User: The target is an NADPH-dependent FMN reductase from Bacillales.

Target sequence: MTEIVILSGSPNRSSRSDRVLGYIGELLKAKNFSVSHLSVTDIPPEVLFHADFNHPSIKGATEQIRNAKGLIVGSPVYKASYTGVLKAFIDLLPMDVLESKPVLPLMTGGSSAHLLALEYALKPLLANLKGHPLKGIYLVDSEIDKELDIPILDTDALQRIDKQTGYFAELITRQQVTL

Starting minibinder: GLKLLMRKLQNILDDVSDDPNITEAQGMAMGRKAVAEAAAAGGDDDEEDFQILFRMLENYLRDYFSPEMVRARRAAQ

The predicted pose of the binder on its target:
């Protein structure tokens, strides 16, 4: 059973957002969490386009997400929002799929002016699925170098990633203590 | 510049979330101060982008402090 699912909403597996999500996954694996990386590109395009919510790929993704203790959701900014392909995937999930789960939201964009895409688009979407969105992370594309082992160039951005990831990990650990 | 403003606004959002004593008026004042400080620090950023980012913060704070959202946060306690 995977404790943490990373959901990557980029239509491009080599995107900056996907790379940063992978880095966060490595930080969590180093803390001994089990992590699974689920990309919207793993779903056949016709399943998304025709809303085939009974398809095995959607059922499988739904089970991974439901069984996870927490979710990390990332997307590039497209038109001041998350990607259309992420929305098409989300539309096929149950309305309560994130219930009681901490969700760490992440967005990357070409401009600092789109910081609030996180607050106006991504976080409300996750809350509507009954998740508990954390403060989250916004990165400007110029702060990211996909070729580096630590792909974040900006010290403040890296510090925010460490802080948000650490808090997310703490919340997952608290869930594991049940009576 | 615009990146400095972005960082300052992230801090404002964090502070507002963490401190229940911060009012809407105080949040707005913090935003105006952040714009002034980022503009004074210089840079070649487009002033329209400053205005877009600040206006979006104002709308966010207005929603965050709306009676409905305040009630929802209290009910979740």
């Amino acid at each position: 059973m995977t404790e943490i699912v990373i959901l990557s909403g980029s239509p491009n597996r080599s995107s900056r957002s996907d790379r940063v999500l992978g880095y966060i996954g490595e930080l969590l694996k180093a803390k001994n969490f089990s992590v699974s990386h689920l990309s919207v590109t793993d779903i056949p395009p016709e399943v998304l386009f025709h809303a085939d919510f009974n398809h095995p790929s959607i059922k499988g993704a739904t089970e991974q997400i439901r069984n996870a203790k927490g979710l990390i959701v990332g997307s590039p900014v497209y038109k001041a929002s998350y990607t259309g392909v992420l929305k098409a995937f989300i539309d096929l999930l149950p309305m309560d799929v994130l219930e009681s789960k901490p969700v760490l939201p992440l967005m990357t964009g070409g401009s600092s002016a789109h910081l609030l895409a996180l607050e106006y688009a991504l976080k409300p979407l996750l809350a509507n699925l009954k998740g508990h969105p954390l403060k989250g992370i916004y990165l400007v594309d110029s702060e990211i170098d996909k070729e580096l082992d630590i792909p974040i160039l900006d010290t403040d951005a890296l510090q925010r990633i460490d802080k948000q990831t650490g808090y997310f990990a703490e919340l997952i650990t608290r869930q594991q203590v049940t009576l | 510049g615009l990146k400095l403003l972005m960082r300052k606004l992230q801090n404002i959002l964090d502070d507002v979330s963490d401190d229940p004593n911060i009012t809407e008026a105080q949040g707005m004042a913090m935003g105006r101060k952040a714009v002034a400080e980022a503009a004074a620090a210089g840079g070649d950023d487009d002033e329209e982008d400053f205005q877009i980012l600040f206006r979006m913060l104002e709308n966010y704070l207005r929603d965050y402090f709306s009676p409905e959202m305040v009630r929802a946060r209290r009910a979740a306690q």

How does this design sit on the target?

Advisor: All structures and binding outcomes here are computed predictions, not laboratory measurements. Residues numbered up to 77 in this discussion are the binder's, and higher numbers are the target's.

On binder helix 1, L2, M6, Q10 and L13 lie along target S112, L115 and E119, while K3, R7, D14 and D18 form salt bridges. On helix 3, L53 meets A113, M56 covers L116 and Y120, and Y60 rests against E119 and Y120.

User: What does the mutation M56→D do?

Advisor: M56 touches L116 and Y120, with a backbone hydrogen bond to the latter. Predicted affinity increases greatly, and this candidate becomes the parent sequence, the base for further mutations. Aspartate keeps the L116 contact and the bond but gains no partner, so the contacts leave the improvement unexplained.

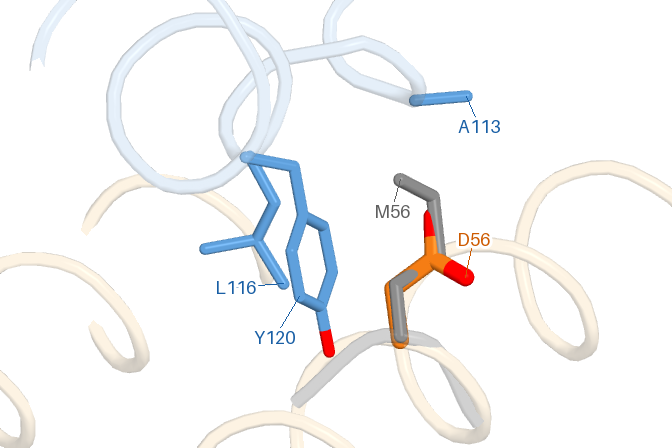
M56→D near A113, L116 and Y120, with the old side chain gray, the new one orange and target residues blue. Dashes in these pictures mark polar contacts in a single prediction; the text counts only contacts that most of the models share.

User: And D49→Y with Y60→F?

Advisor: On helix 3, D49 touches A113, while Y60 lies against E119 and Y120 and hydrogen-bonds to both. The pair is expected to hurt, so the parent sequence stays. Y49 only grazes A113, and F60 lacks the hydroxyl to bond with E119. Either loss could matter.

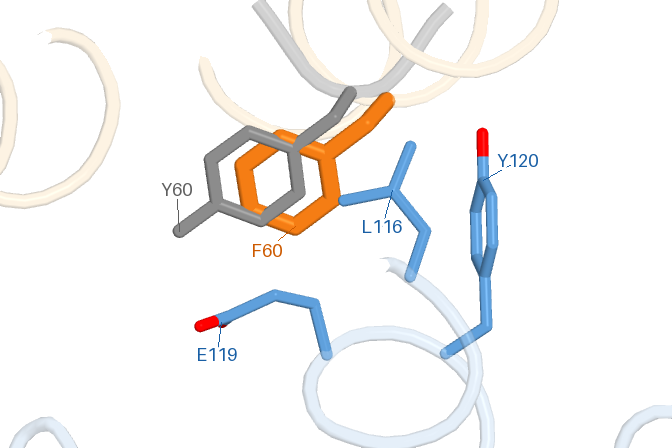
Y60→F beside target L116, E119 and Y120.

User: What about D18→H with L53→F?

Advisor: D18 forms a salt bridge with K135, and L53 now touches A113 and L115. The modelled interface deteriorates sharply, and the binder cannot be placed reliably. Losing the charge or crowding in a ring might be responsible.

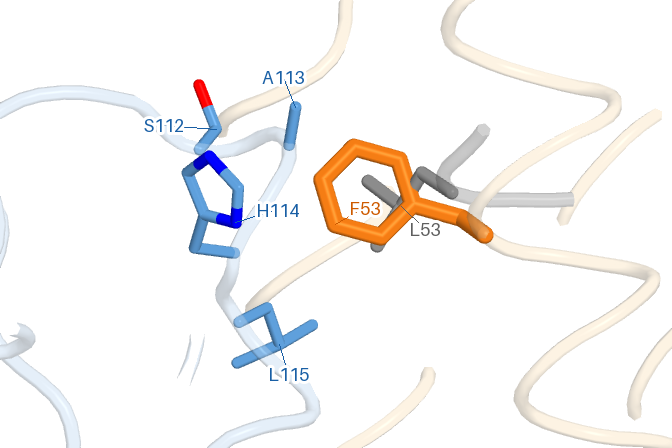
L53→F with target S112, A113, H114 and L115.

User: How do M6→A and D56→Q fare?

Advisor: M6 reaches S112, L115, Y138 and V140, while D56 contacts L116 and Y120. Predicted affinity decreases greatly. Q56 keeps the aspartate's contacts, but A6 reaches only S112, and D49 leaves A113. Lost hydrophobic packing probably contributes.

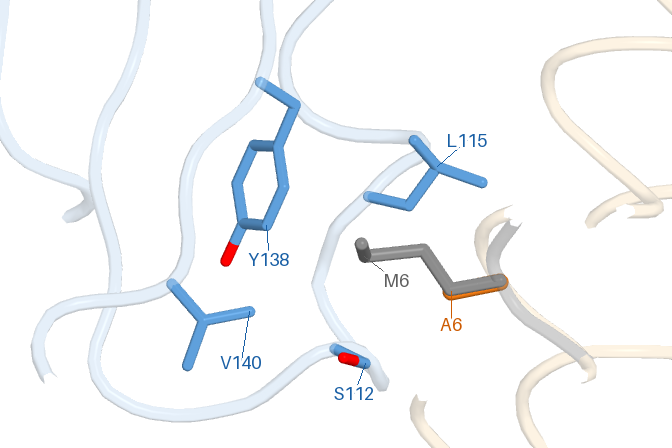
M6→A among target S112, L115, Y138 and V140.

User: Suppose Y60→F comes with L2→A?

Advisor: L2 rests on S112, and Y60 on E119 and Y120. Predicted affinity is essentially unchanged, and neither mutation is kept. A2 hardly reaches S112 and F60 loses E119, but I52 now meets A113 and L53 meets S112. Those gains may compensate, or the lost contacts may matter little.

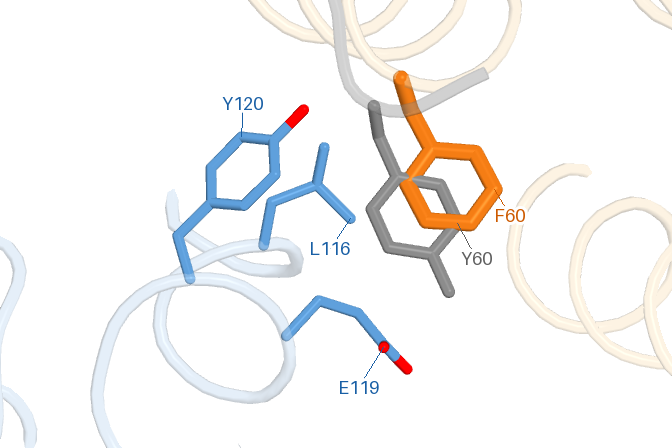
Y60→F near target L116, E119 and Y120.

User: And M6→A alone?

Advisor: M6 spans S112, L115, Y138 and V140. Shortening it is expected to hurt. Only the S112 contact survives, suggesting that this parent sequence benefits from methionine's reach. The setback is milder than with D56→Q included, so that glutamine probably carries its own cost.

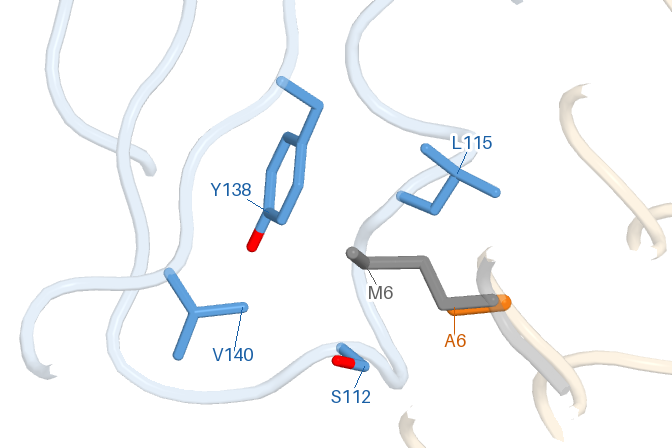
M6→A facing target S112, L115, Y138 and V140.

User: What happens with L9→T and V16→L?

Advisor: On helix 1, L9 grazes L115 and V16 has no lasting target contact. The modelled interface improves greatly, and both mutations join the parent sequence. T9 settles against L115, while L16 stays off the target. D49 gains a hydrogen bond to S111 and I52 meets A113, although the R7–E143 bridge and Y60–E119 bond disappear. The helices may seat better, but neither mutation can be credited alone.

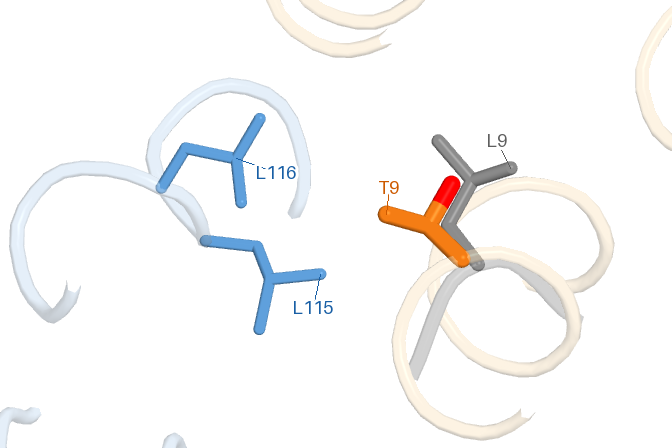
L9→T beside target L115 and L116.

User: How about M6→V with S17→Q?

Advisor: M6 still spans S112, L115, Y138 and V140, and S17, on the same helix, skims K135. Predicted affinity decreases steeply. Q17 touches K135 and hydrogen-bonds to K123 and the P133 backbone, but V6 merely brushes S112. K3 also loses its salt bridges, and D56 leaves L116. The new polar contacts apparently cannot offset the other changes.

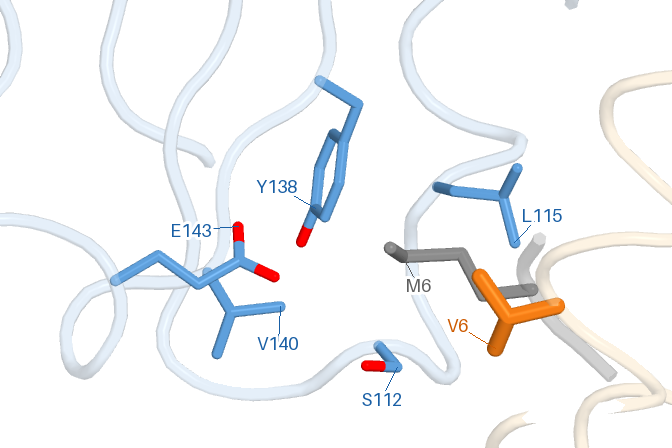
M6→V with target S112, L115, Y138, V140 and E143.

User: And M6→A with T9→V?

Advisor: M6 has those same partners, and T9 sits against L115. Predicted affinity increases, making this candidate the parent sequence. A6 only skims S112 and L115, V9 holds L115, and L13 gains L116, while K3 loses its bridges and Q10 leaves L115. Since M6→A is unfavorable in an earlier parent, context seems to matter: valine replaces threonine's hydroxyl with a methyl, which may suit the nonpolar L115 and make methionine dispensable.

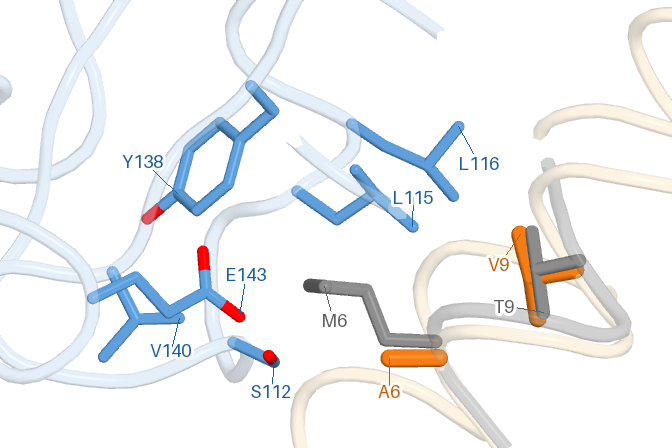
M6→A and T9→V near target S112, L115, L116, Y138 and V140.

User: What do L13→S and D56→Y do?

Advisor: L13 lies against L116 and E119, and D56 against L116 and Y120. Together these mutations are expected to hurt badly. S13 hydrogen-bonds to E119 but gives up L116. Y56 keeps L116 but loses Y120, which N59 now touches. Reduced cover on L116 and the missing backbone bond to Y120 are both plausible causes.

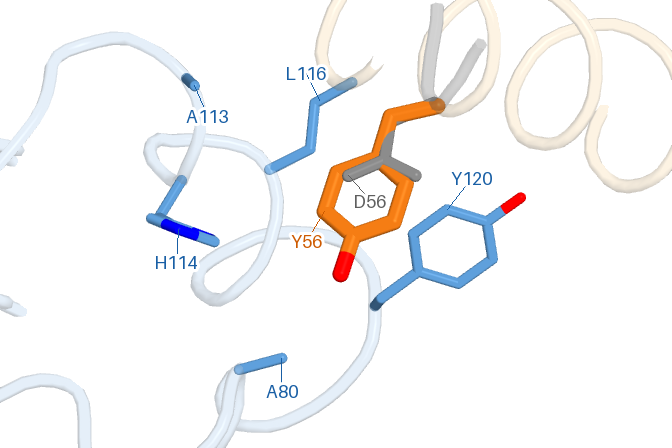
D56→Y among target A80, A113, H114, L116 and Y120.

User: What about D14→P?

Advisor: D14 pairs with R160. The modelled interface deteriorates severely. P14 touches K135 and Q10 regains L115, but the salt bridge is gone. Proline also lacks the amide hydrogen a helix uses, so it may distort helix 1.

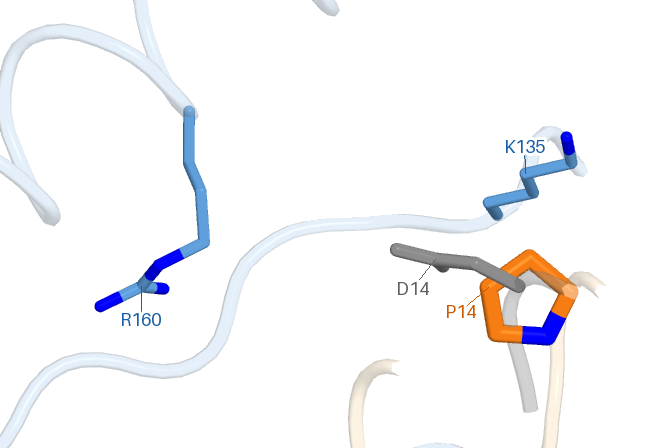
D14→P near target K135 and R160.

User: And R7→S?

Advisor: In this parent sequence, R7 forms a salt bridge with D156. Predicted affinity decreases. S7 finds no stable partner, and D14 switches from R160 to K135. Arginine's length and charge probably help hold this stretch in position.

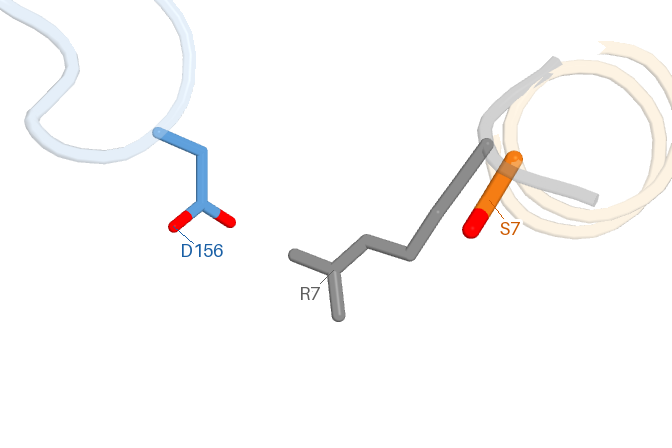
R7→S opposite target D156.

User: How does the candidate with D18→I and L57→G fare?

Advisor: D18 pairs with K135, and L57 on helix 3 lightly touches L116. Predicted affinity decreases greatly, with no dependable binding arrangement to inspect. Isoleucine cannot form the bridge and glycine tends to loosen helices, so either could contribute.

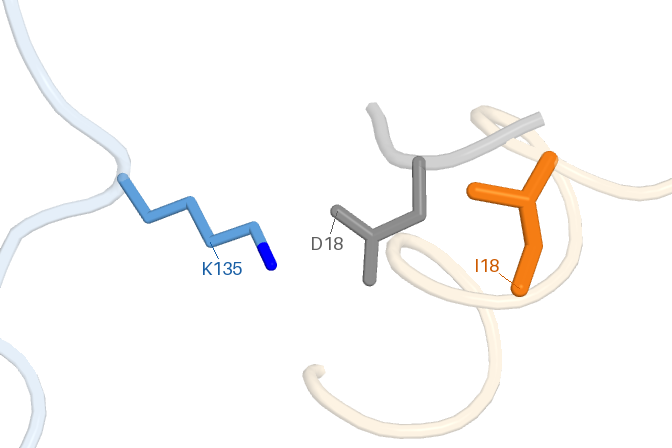
D18→I near target K135, with the variant overlaid on the parent's pose.

User: What follows from L13→Q and D49→N?

Advisor: L13 contacts L116 and E119, while D49 hydrogen-bonds to S111 and touches A113. The modelled interface deteriorates markedly. Q13 bonds to E119 but leaves L116, and N49 keeps only A113. D14 gains a bridge to K135. As with serine, a polar residue at 13 may be a poor trade for leucine, though neither appears alone.

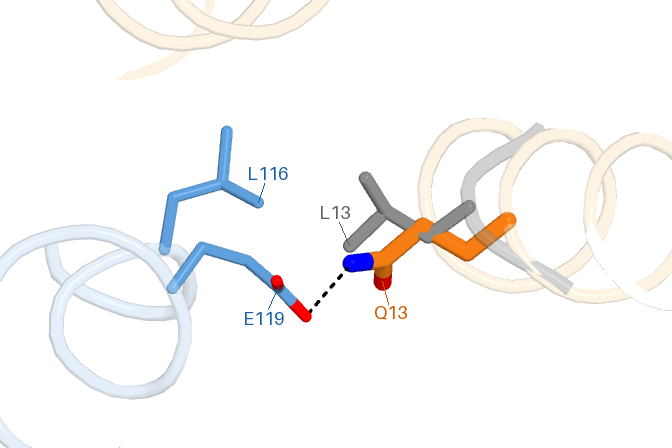
L13→Q beside target L116 and E119.

User: And A6→S with D14→S?

Advisor: A6 skims S112 and L115, and D14 bridges to R160. This pair is expected to hurt substantially. S6 hydrogen-bonds to S112 and S14 to K135, while Q10 meets L115 and Y60 leans on Y120. As with proline, the R160 bridge vanishes, and neutral hydrogen bonds may not replace it.

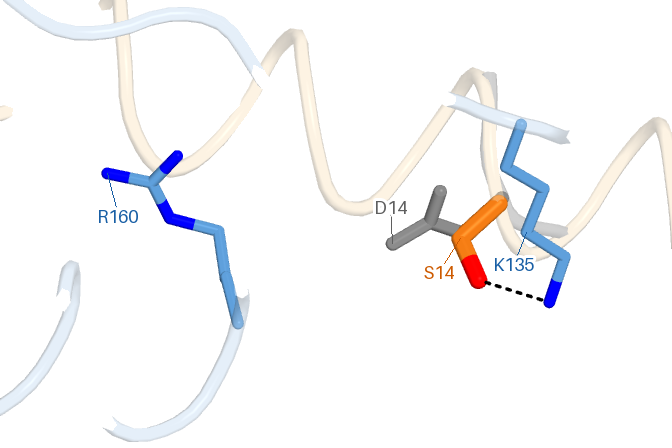
D14→S with target K135 and R160.

User: What about V9→P with D18→Y?

Advisor: V9 rests on L115, and D18 pairs with K135. Predicted affinity decreases sharply, and the binder shifts. P9 only grazes S112 and L115, and Y18 meets K163. K8 now bridges to E143 and D154, Q10 trades R160 for Y138, L2 leaves S112, and L13 leaves L116. A bent helix, the lost K135 bridge or both could explain the movement.

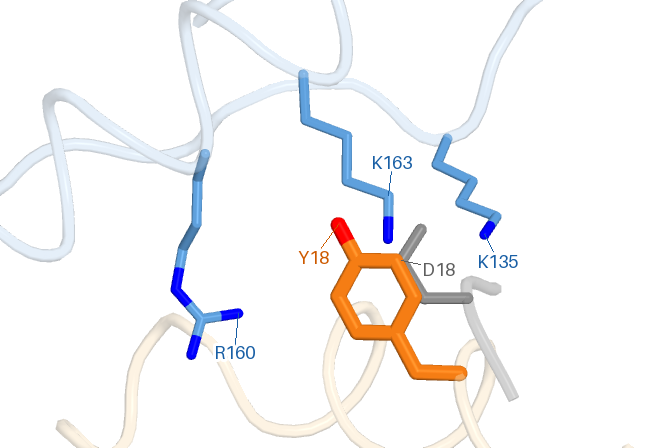
D18→Y near target K135, R160 and K163, with the old binder overlaid on the new pose.

User: Which candidate ranks highest overall?

Advisor: The one carrying M6→A, L9→V, V16→L and M56→D relative to the start. Its interface is confidently modelled, and its predicted affinity is far higher than the starting design's.

Final sequence: GLKLLARKVQNILDDLSDDPNITEAQGMAMGRKAVAEAAAAGGDDDEEDFQILFRDLENYLRDYFSPEMVRARRAAQ

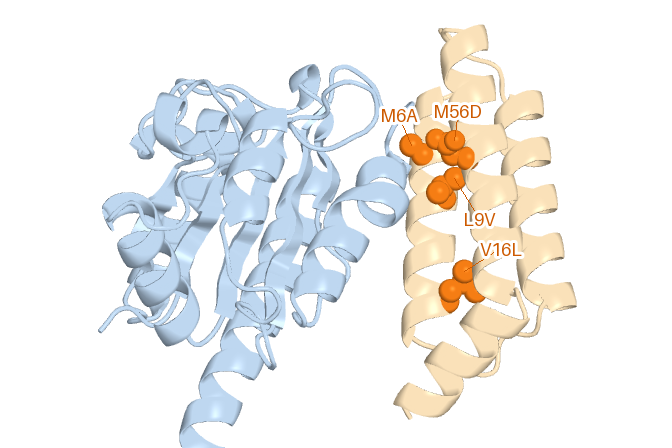
The final complex, with the target pale blue, the binder pale orange and side chains that differ from the start as orange spheres.

User: What does this target want from a binder?

Advisor: The predictions favor nonpolar cover over target A113 through L116, supplied by binder V9, L13, I52 and L53. Around it they favor complementary charges: R7 facing D156, D14 facing R160 and D18 facing K135. On helix 3, aspartate is strongly preferred to methionine at 56, beside L116 and Y120. D49 bonds to S111, and the aromatic Y60 lies against L116 and E119.

They disfavor proline in helix 1, removing those charges, and candidates that swap L13 for a polar residue, although much of this evidence comes from paired mutations. Position 6 depends on its surroundings: alanine is expected to hurt alongside L9 and V16, yet it belongs to the best candidate alongside V9 and L16.